The target is a DUF309 domain-containing protein from Bacillales: MKPYPEAYIDYLLYFHAQRDYFECHEVMEEFWKEHPGDARSRTYVALIQIAVGMYHIRRGNRNGAVKMLQSAERNAEAPHLLSLGLNPDKLQELLNQVWSSIERDEFLYKDINLPITDPELIDFCLKECDRRGLNWQAPSLMEDEQLIQKHTRRDRSEVIDERARQQQIRREKGGAR

The starting design is a 63-residue minibinder: QLDEYDEFMMYFEEGYLRYDAYRKEEGLSKEEAKEKVKEYYMKEKGLSEKSAERLAEKVKKIR

Computed backbone of the complex, before any changes:
């Protein structure tokens, strides 16, 4: 298998197995921020926007999601998508189908699957799902409030506690100066 | 409708792409680029000045 970033593999599993679009954002954003010179930077943003778009559509927040998916179309660059094992034309068509159906008020939420073209990447993702006890392309657990509302239920408390801890550390170090 | 974290998830990365272009392609200072991103958030995304400033500051702090 050609080398893919570990964060991208994690993104693919969150997106297709756990349907955890919030974690898709977290893992890819962290990677993207740590690699500012990466030529694929705009395409990483497109992947983030796809996951965040789906997250908000599934929660019933559709207006912002249309613009986000349209931005993902503009940010996703065909050579970089190919280098990530994705079909650019099929991805464009998929995104267009989703946001245009929302604009026509015809979209009922359904999970989507990114058009992976590299069979070794597919095989690797399947093996990782088996190893982790996950099912590739499993449906969203629509009744799981921790999944659907994840940013409001888990991350907020952890982020607040960590920010408070870091502020305290800085005050103690600043005071010793 | 959207809380502060929803705003971050929806808009942060696009703002950074614009900030980066302002810095690298137009040679703007960090503060000038941040102000351009703030204006983008207000005019194109309809964010309040307070929300736009908060997000643009986060964008500036990355690099």
């Amino acid at each position: 298998m050609k080398p893919y970033p570990e964060a991208y593999i994690d993104y693919l599993l969150y997106f297709h197995a756990q349907r955890d679009y919030f974690e898709c954002h977290e893992v890819m954003e962290e990677f993207w921020k740590e690699h500012p010179g990466d030529a694929r930077s705009r395409t990483y943003v497109a992947l983030i926007q796809i996951a965040v778009g789906m997250y908000h559509i599934r929660r019933g927040n559709r207006n912002g999601a249309v613009k986000m998916l349209q931005s993902a179309e503009r940010n996703a660059e065909a050579p970089h998508l190919l280098s990530l094992g994705l079909n650019p034309d099929k991805l464009q068509e998929l995104l267009n189908q989703v946001w245009s159906s929302i604009e026509r008020d015809e979209f009922l939420y359904k999970d989507i699957n990114l058009p992976i073209t590299d069979p070794e990447l597919i095989d690797f993702c399947l093996k990782e799902c088996d190893r982790r006890g996950l099912n590739w392309q499993a449906p969203s657990l629509m009744e799981d409030e921790q999944l659907i509302q994840k940013h409001t239920r888990r991350d907020r408390s952890e982020v607040i506690d960590e920010r408070a801890r870091q502020q305290q550390i800085r005050r103690e170090k600043g005071g010793a100066r | 409708q959207l809380d502060e974290y929803d705003e971050f998830m929806m808009y942060f990365e696009e703002g950074y792409l614009r900030y980066d272009a302002y810095r690298k392609e137009e040679g703007l200072s960090k503060e000038e680029a941040k102000e351009k991103v703030k204006e983008y958030y207000m005019k194109e995304k309809g964010l309040s000045e307070k929300s736009a400033e908060r997000l643009a500051e986060k964008v500036k702090k990355i690099r």

The site is mostly helical. On the target, Phe22, His25, Val52 and Tyr55 form a largely nonpolar patch, with Trp32 and Val45 to one side and His56 and Met68 to the other. Around these lie polar residues such as Glu29, Lys33, Gln49, Arg59, Asn75 and His151. The binder lays its first helix across this surface, and its C-terminus reaches target Lys33 and Pro36. All structures and binding effects here are computed rather than measured, and may be mistaken.

Following Glu14→Arg, the first trial, the binder is predicted to hold the target less tightly than the starting design does. Glu14, on the first helix, hydrogen-bonds to target Gln49 and Asn75, while the arginine variant has no reliable pose. A carboxylate can accept hydrogen bonds from both amides, a job that a longer, positive donor probably cannot take over.

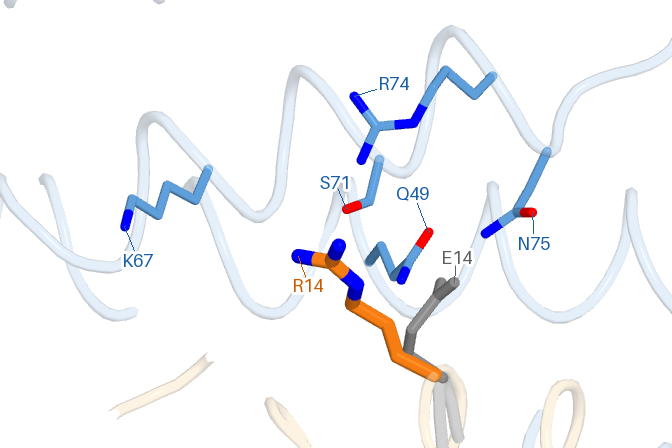
Glu14→Arg laid onto the earlier design's pose, with the old side chain gray, the new one orange, and target residues including Gln49, Arg74 and Asn75 blue. The close-ups each come from a single predicted structure, whose polar contacts are dashed; the discussion ignores those that don't recur across predictions.

With Met9→Gln, the binder is expected to bind less tightly. Met9 sits against target Phe22, His25, Val52 and Tyr55, and the variant cannot be placed with confidence. Glutamine has similar reach, so the likely cost is burying a polar amide among mostly nonpolar neighbours.

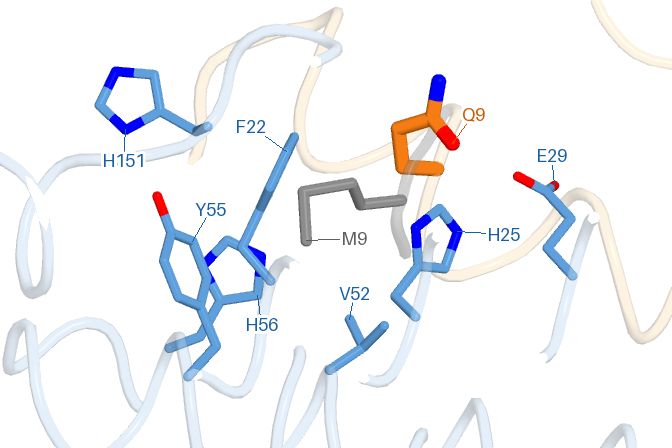
Met9→Gln among target Phe22, His25, Val52 and Tyr55.

Per the model, Glu14→Gly probably impairs recognition of the target. No dependable pose emerges, but glycine has no side chain to offer target Gln49 and Asn75, and its flexibility may also loosen the binding helix.

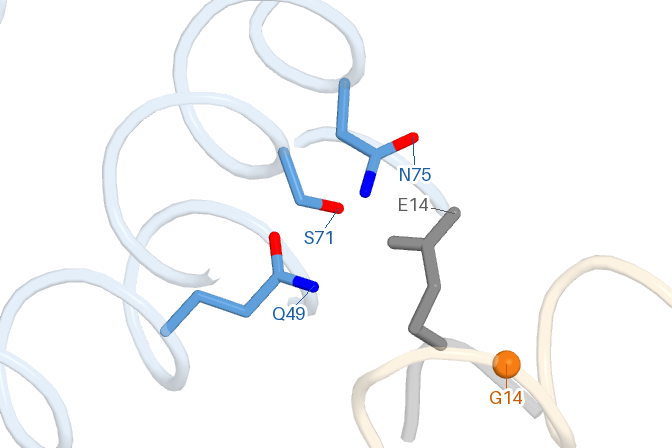
Glu14→Gly beside target Gln49, Ser71 and Asn75.

The binder bearing Glu13→Ile is predicted to underperform the running best, still the starting design. Glu13 lies near the like charge of target Glu29, but it also hydrogen-bonds to His25 and rests against Trp32, Val45 and Ile48. The variant's placement is uncertain. Losing that hydrogen bond, or branching so near the backbone, may outweigh any relief from repulsion.

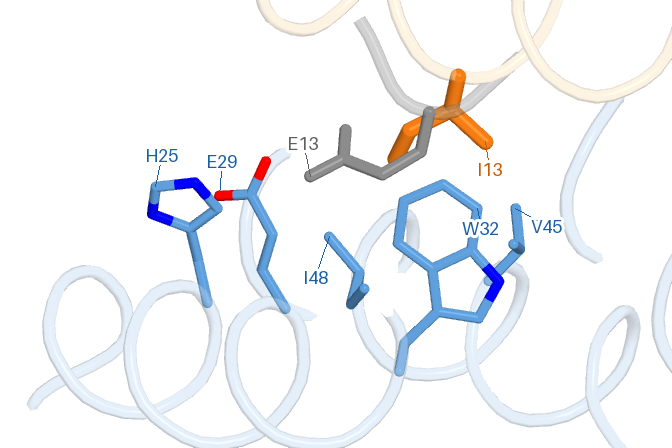
Glu13→Ile with target His25, Glu29, Trp32, Val45 and Ile48.

Following Met10→Arg, the modelled binding is weaker. Met10 lies against target His56, Gly64 and Met68, and the variant finds no convincing pose. Arginine would bring a charge into a mostly nonpolar spot near target Arg59, which plausibly counts against it.

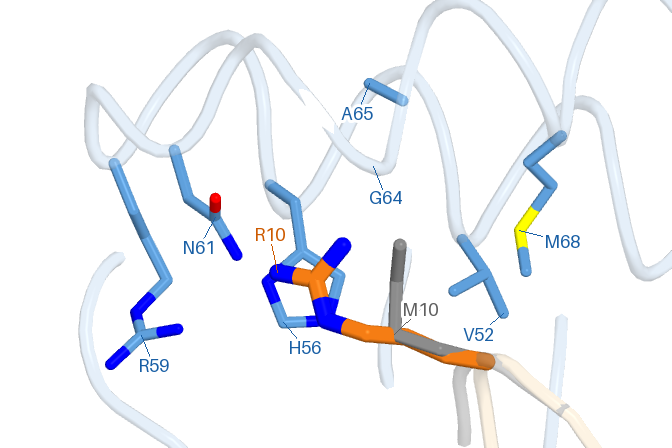
Met10→Arg laid onto the earlier design's pose, near target His56, Arg59, Gly64 and Met68.

With Met9→Lys, the binder is expected to hold on less tightly. The pose is again unresolved. As with glutamine, the inference is that the target patch around Phe22 and Val52 gives a polar tip little in return for shedding its water.

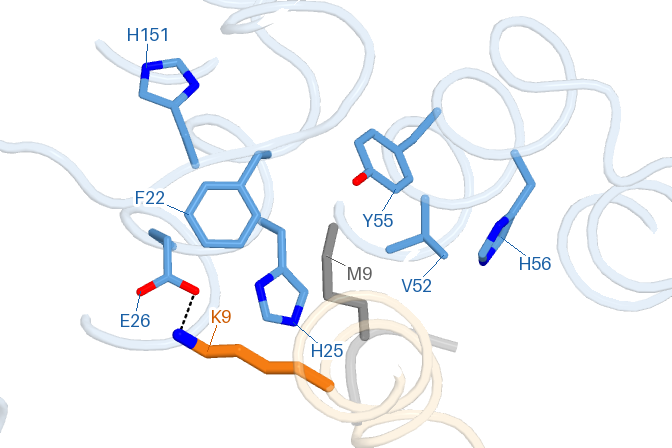
Met9→Lys among target Phe22, His25, Glu26, Val52 and Tyr55.

Per the model, Phe8→Tyr probably enhances recognition of the target, and by a wide margin. Phe8, on the first helix, leans on target His25 and Glu29. Tyrosine keeps both contacts and adds hydrogen bonds to Glu29 and Lys33, so its hydroxyl seems well matched to this charged edge of the site. The substitution is carried forward.

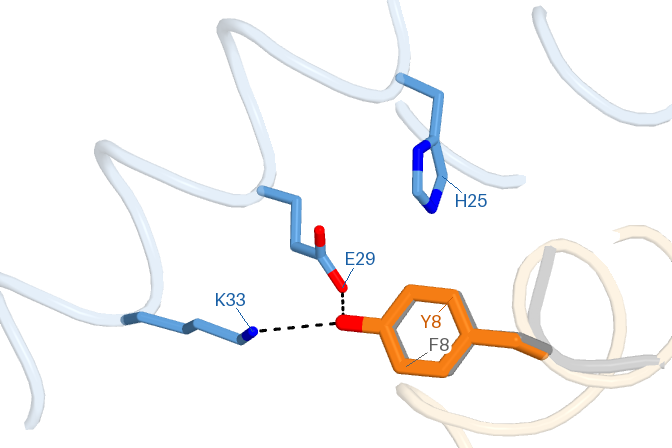
Phe8→Tyr beside target His25, Glu29 and Lys33.

The binder bearing Ile62→Phe is predicted to outperform the running best. At the end of the third helix, Ile62 contacts only target Lys33, whereas phenylalanine reaches Trp32 as well. The larger ring probably helps cover the target's indole, alongside binder Phe12 and Tyr16. Phe62 joins Tyr8 in the running best.

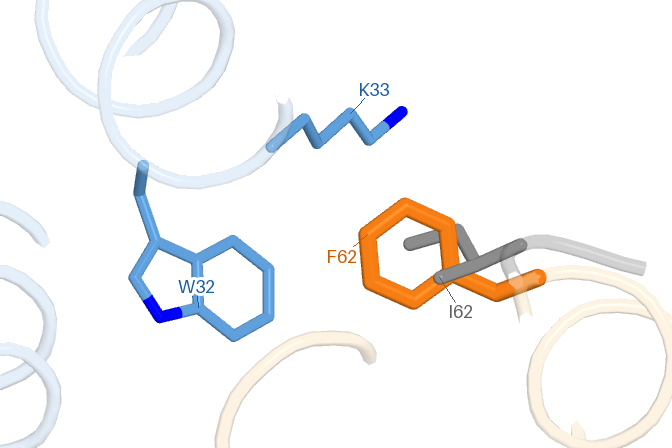
Ile62→Phe beside target Trp32 and Lys33.

Following Phe12→Gln, the binder is predicted to bind far less tightly. Phe12 rests on target Trp32 and Lys33, while glutamine makes no lasting contact. The binder's C-terminus suffers too: Phe62 leaves Trp32, and Arg63 loses both its hydrogen bond to the Lys33 backbone and its contact with target Pro36. The ring at position 12 appears to support this whole corner of the interface.

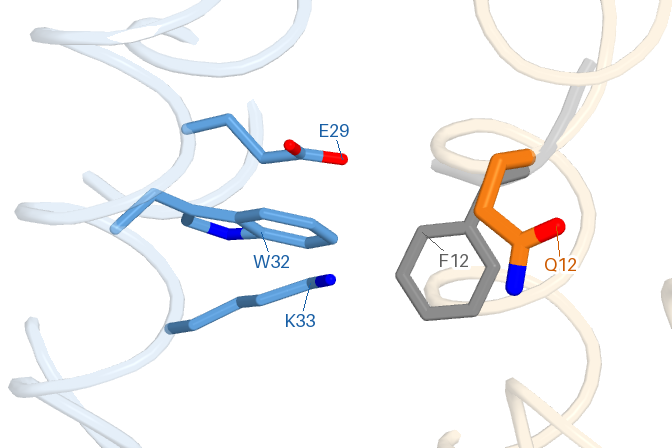
Phe12→Gln with target Glu29, Trp32 and Lys33.

With Met10→Val, much weaker binding is expected. Valine keeps target Met68 and picks up Val52, but gives up His56 and Gly64, and a new contact between binder Met9 and target His151 does not compensate. Being nonpolar is apparently not enough here. A short, branched side chain lacks methionine's reach and is also less comfortable in a helix.

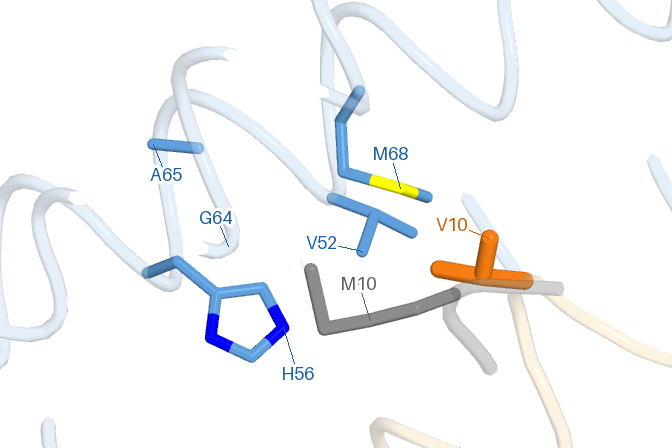
Met10→Val among target Val52, His56, Gly64 and Met68.

Per the model, Leu17→Tyr probably impairs recognition severely. Leu17, further along the first helix, fits against target Arg42 and Val45. The variant has no trustworthy pose, so it is only a guess that the long, rigid ring overfills the space.

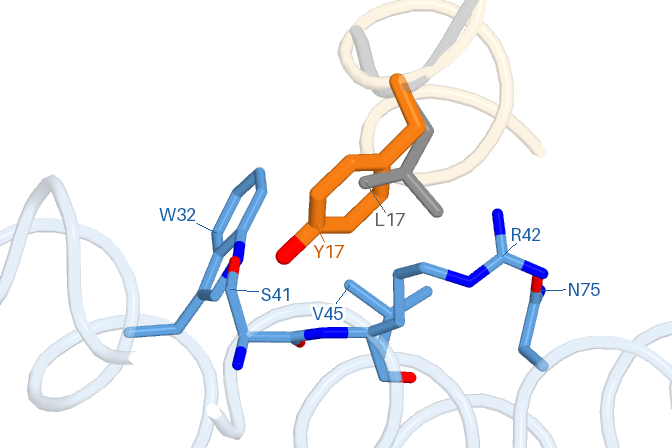
Leu17→Tyr laid onto the earlier design's pose, near target Trp32, Ser41, Arg42 and Val45.

The binder bearing Asp3→Glu is predicted to fall far short of the running best. Asp3, in the loop before the first helix, only grazes target His151 and Thr152 in this design, and the variant cannot be placed reliably. Such light contacts do not explain so large a loss from one extra methylene.

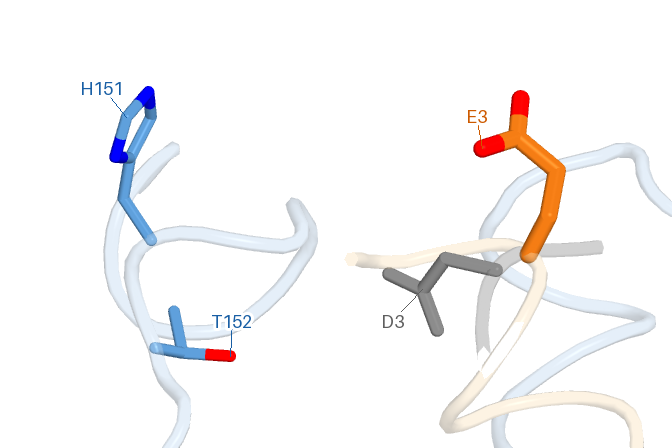
Asp3→Glu beside target His151 and Thr152.

Following Lys45→Ala, the binder is predicted to bind much more tightly. Position 45, on the second helix, merely brushes target Lys67 with either side chain. The only new feature is that binder Arg18 comes near the like charge of target Arg74, so the contacts do not account for the gain. Removing a positive charge near Lys67 may help, as may alanine's preference for helices. Ala45 is carried forward with Tyr8 and Phe62.

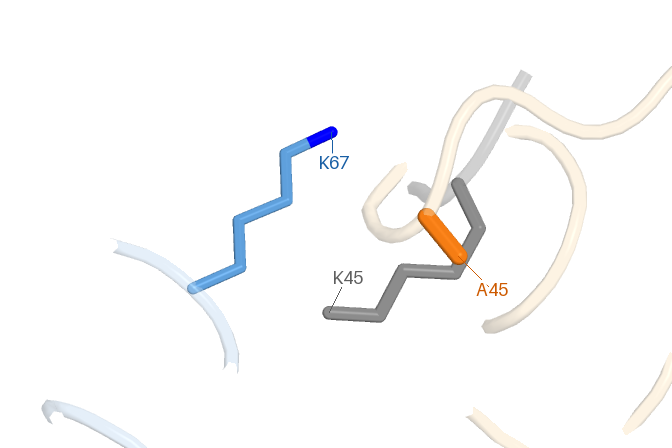
Lys45→Ala beside target Lys67.

With Glu14→Thr, the binder is expected to bind far less tightly. There is no firm pose to inspect, but threonine is probably too short to bridge target Gln49 and Asn75. Together with arginine and glycine, it suggests that this position needs both glutamate's length and its hydrogen-bond acceptors.

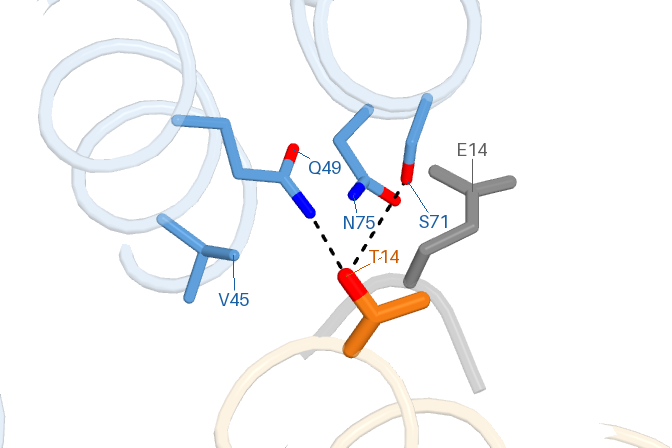
Glu14→Thr with target Val45, Gln49, Ser71 and Asn75.

Per the model, Met10→Trp probably weakens recognition a great deal. Tryptophan retains target His56 and Met68 and trades Gly64 for Val52, while binder Asp3 loses a hydrogen bond that it makes to target His151 in the running best. The bulky ring may nudge the helix out of its seat. Since charged, shorter and larger replacements all fare worse, methionine's slim, flexible, nonpolar chain seems to be what fits.

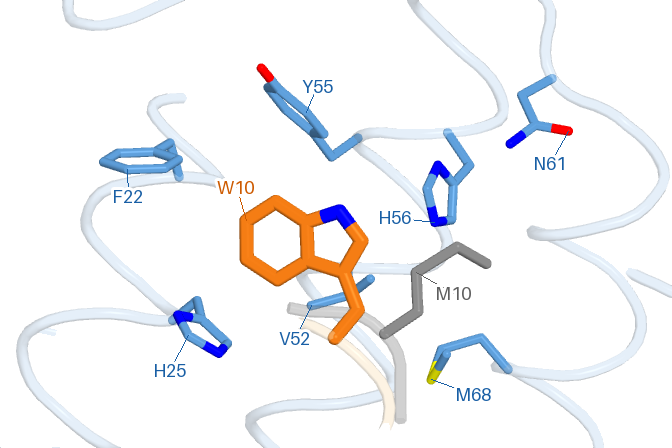
Met10→Trp among target Val52, Tyr55, His56 and Met68.

The binder bearing Phe12→Tyr is predicted to trail the running best. Phe12 now contacts only target Trp32. Tyrosine keeps that contact and adds Lys33, but binder Phe62 comes away from Trp32, as it does with glutamine at position 12. Keeping a ring probably limits the damage, though the hydroxyl seems to disturb the aromatic cluster.

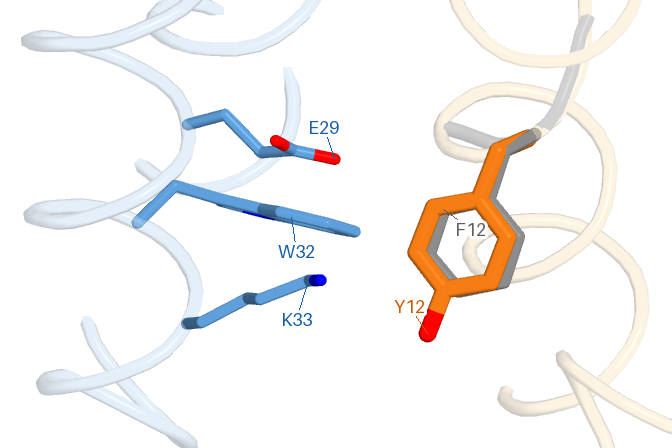
Phe12→Tyr with target Glu29, Trp32 and Lys33.

Following Phe62→Ile, which restores the starting residue, the modelled binding is weaker. Phenylalanine lies against target Trp32 and Lys33, whereas isoleucine scarcely reaches Lys33. Binder Arg63 also loses its hydrogen bond to the Lys33 backbone, and Tyr8 regaining contact with target His25 does not make up the difference. The ring is thus favored in both directions of the swap, and Phe62 stays.

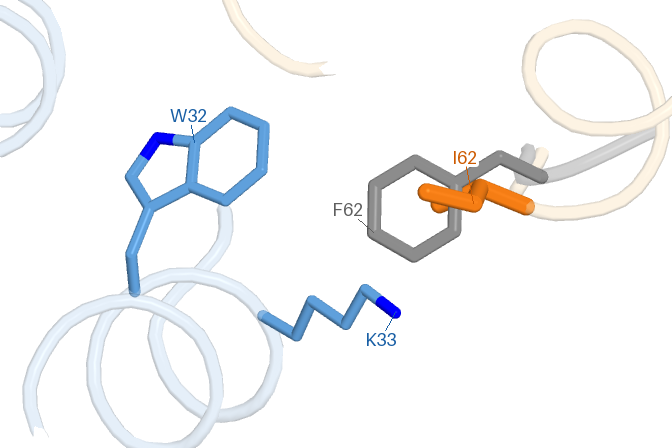
Phe62→Ile beside target Trp32 and Lys33.

The best design overall carries Phe8→Tyr/Lys45→Ala/Ile62→Phe, ranks far above the start and has a confidently predicted interface: QLDEYDEYMMYFEEGYLRYDAYRKEEGLSKEEAKEKVKEYYMKEAGLSEKSAERLAEKVKKFR

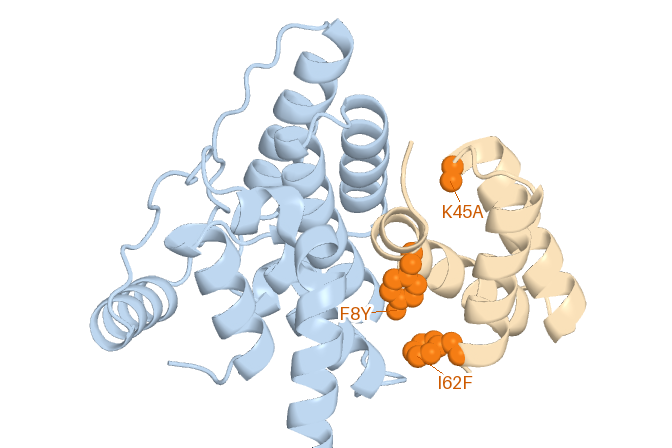
The whole final complex, with the target pale blue, the binder pale orange, and binder Tyr8, Ala45 and Phe62 as orange spheres.

Against this target, the predictions favor a binder whose first helix carries most of the interface, with closely fitted nonpolar side chains at its centre. Met9 suits the target patch of Phe22, His25, Val52 and Tyr55, Met10 suits the surface at His56, Gly64 and Met68, and Leu17 suits Arg42 and Val45. Around target Trp32, they favor phenylalanine at both binder positions 12 and 62, which appear to work together.

Among the polar contacts, they favor tyrosine at binder position 8 for target Glu29 and Lys33, glutamate at 13 for His25, glutamate at 14 for Gln49 and Asn75, and aspartate at 3 near His151. Alanine is preferred to lysine at binder position 45, for reasons that remain uncertain. Binder Tyr5, Asp6, Tyr16 and Arg63 also make contacts, including a salt bridge from Asp6 to target Arg59, but no trial tests them.

The predictions argue against polar or charged tips in place of either methionine, a much smaller or larger side chain at position 10, tyrosine at 17, and giving up the hydrogen bonds at 13 and 14. Even conservative substitutions need to be judged by their surroundings: the same added hydroxyl is strongly favored at position 8, where it finds hydrogen-bond partners on the target, and disfavored at position 12, where it finds none.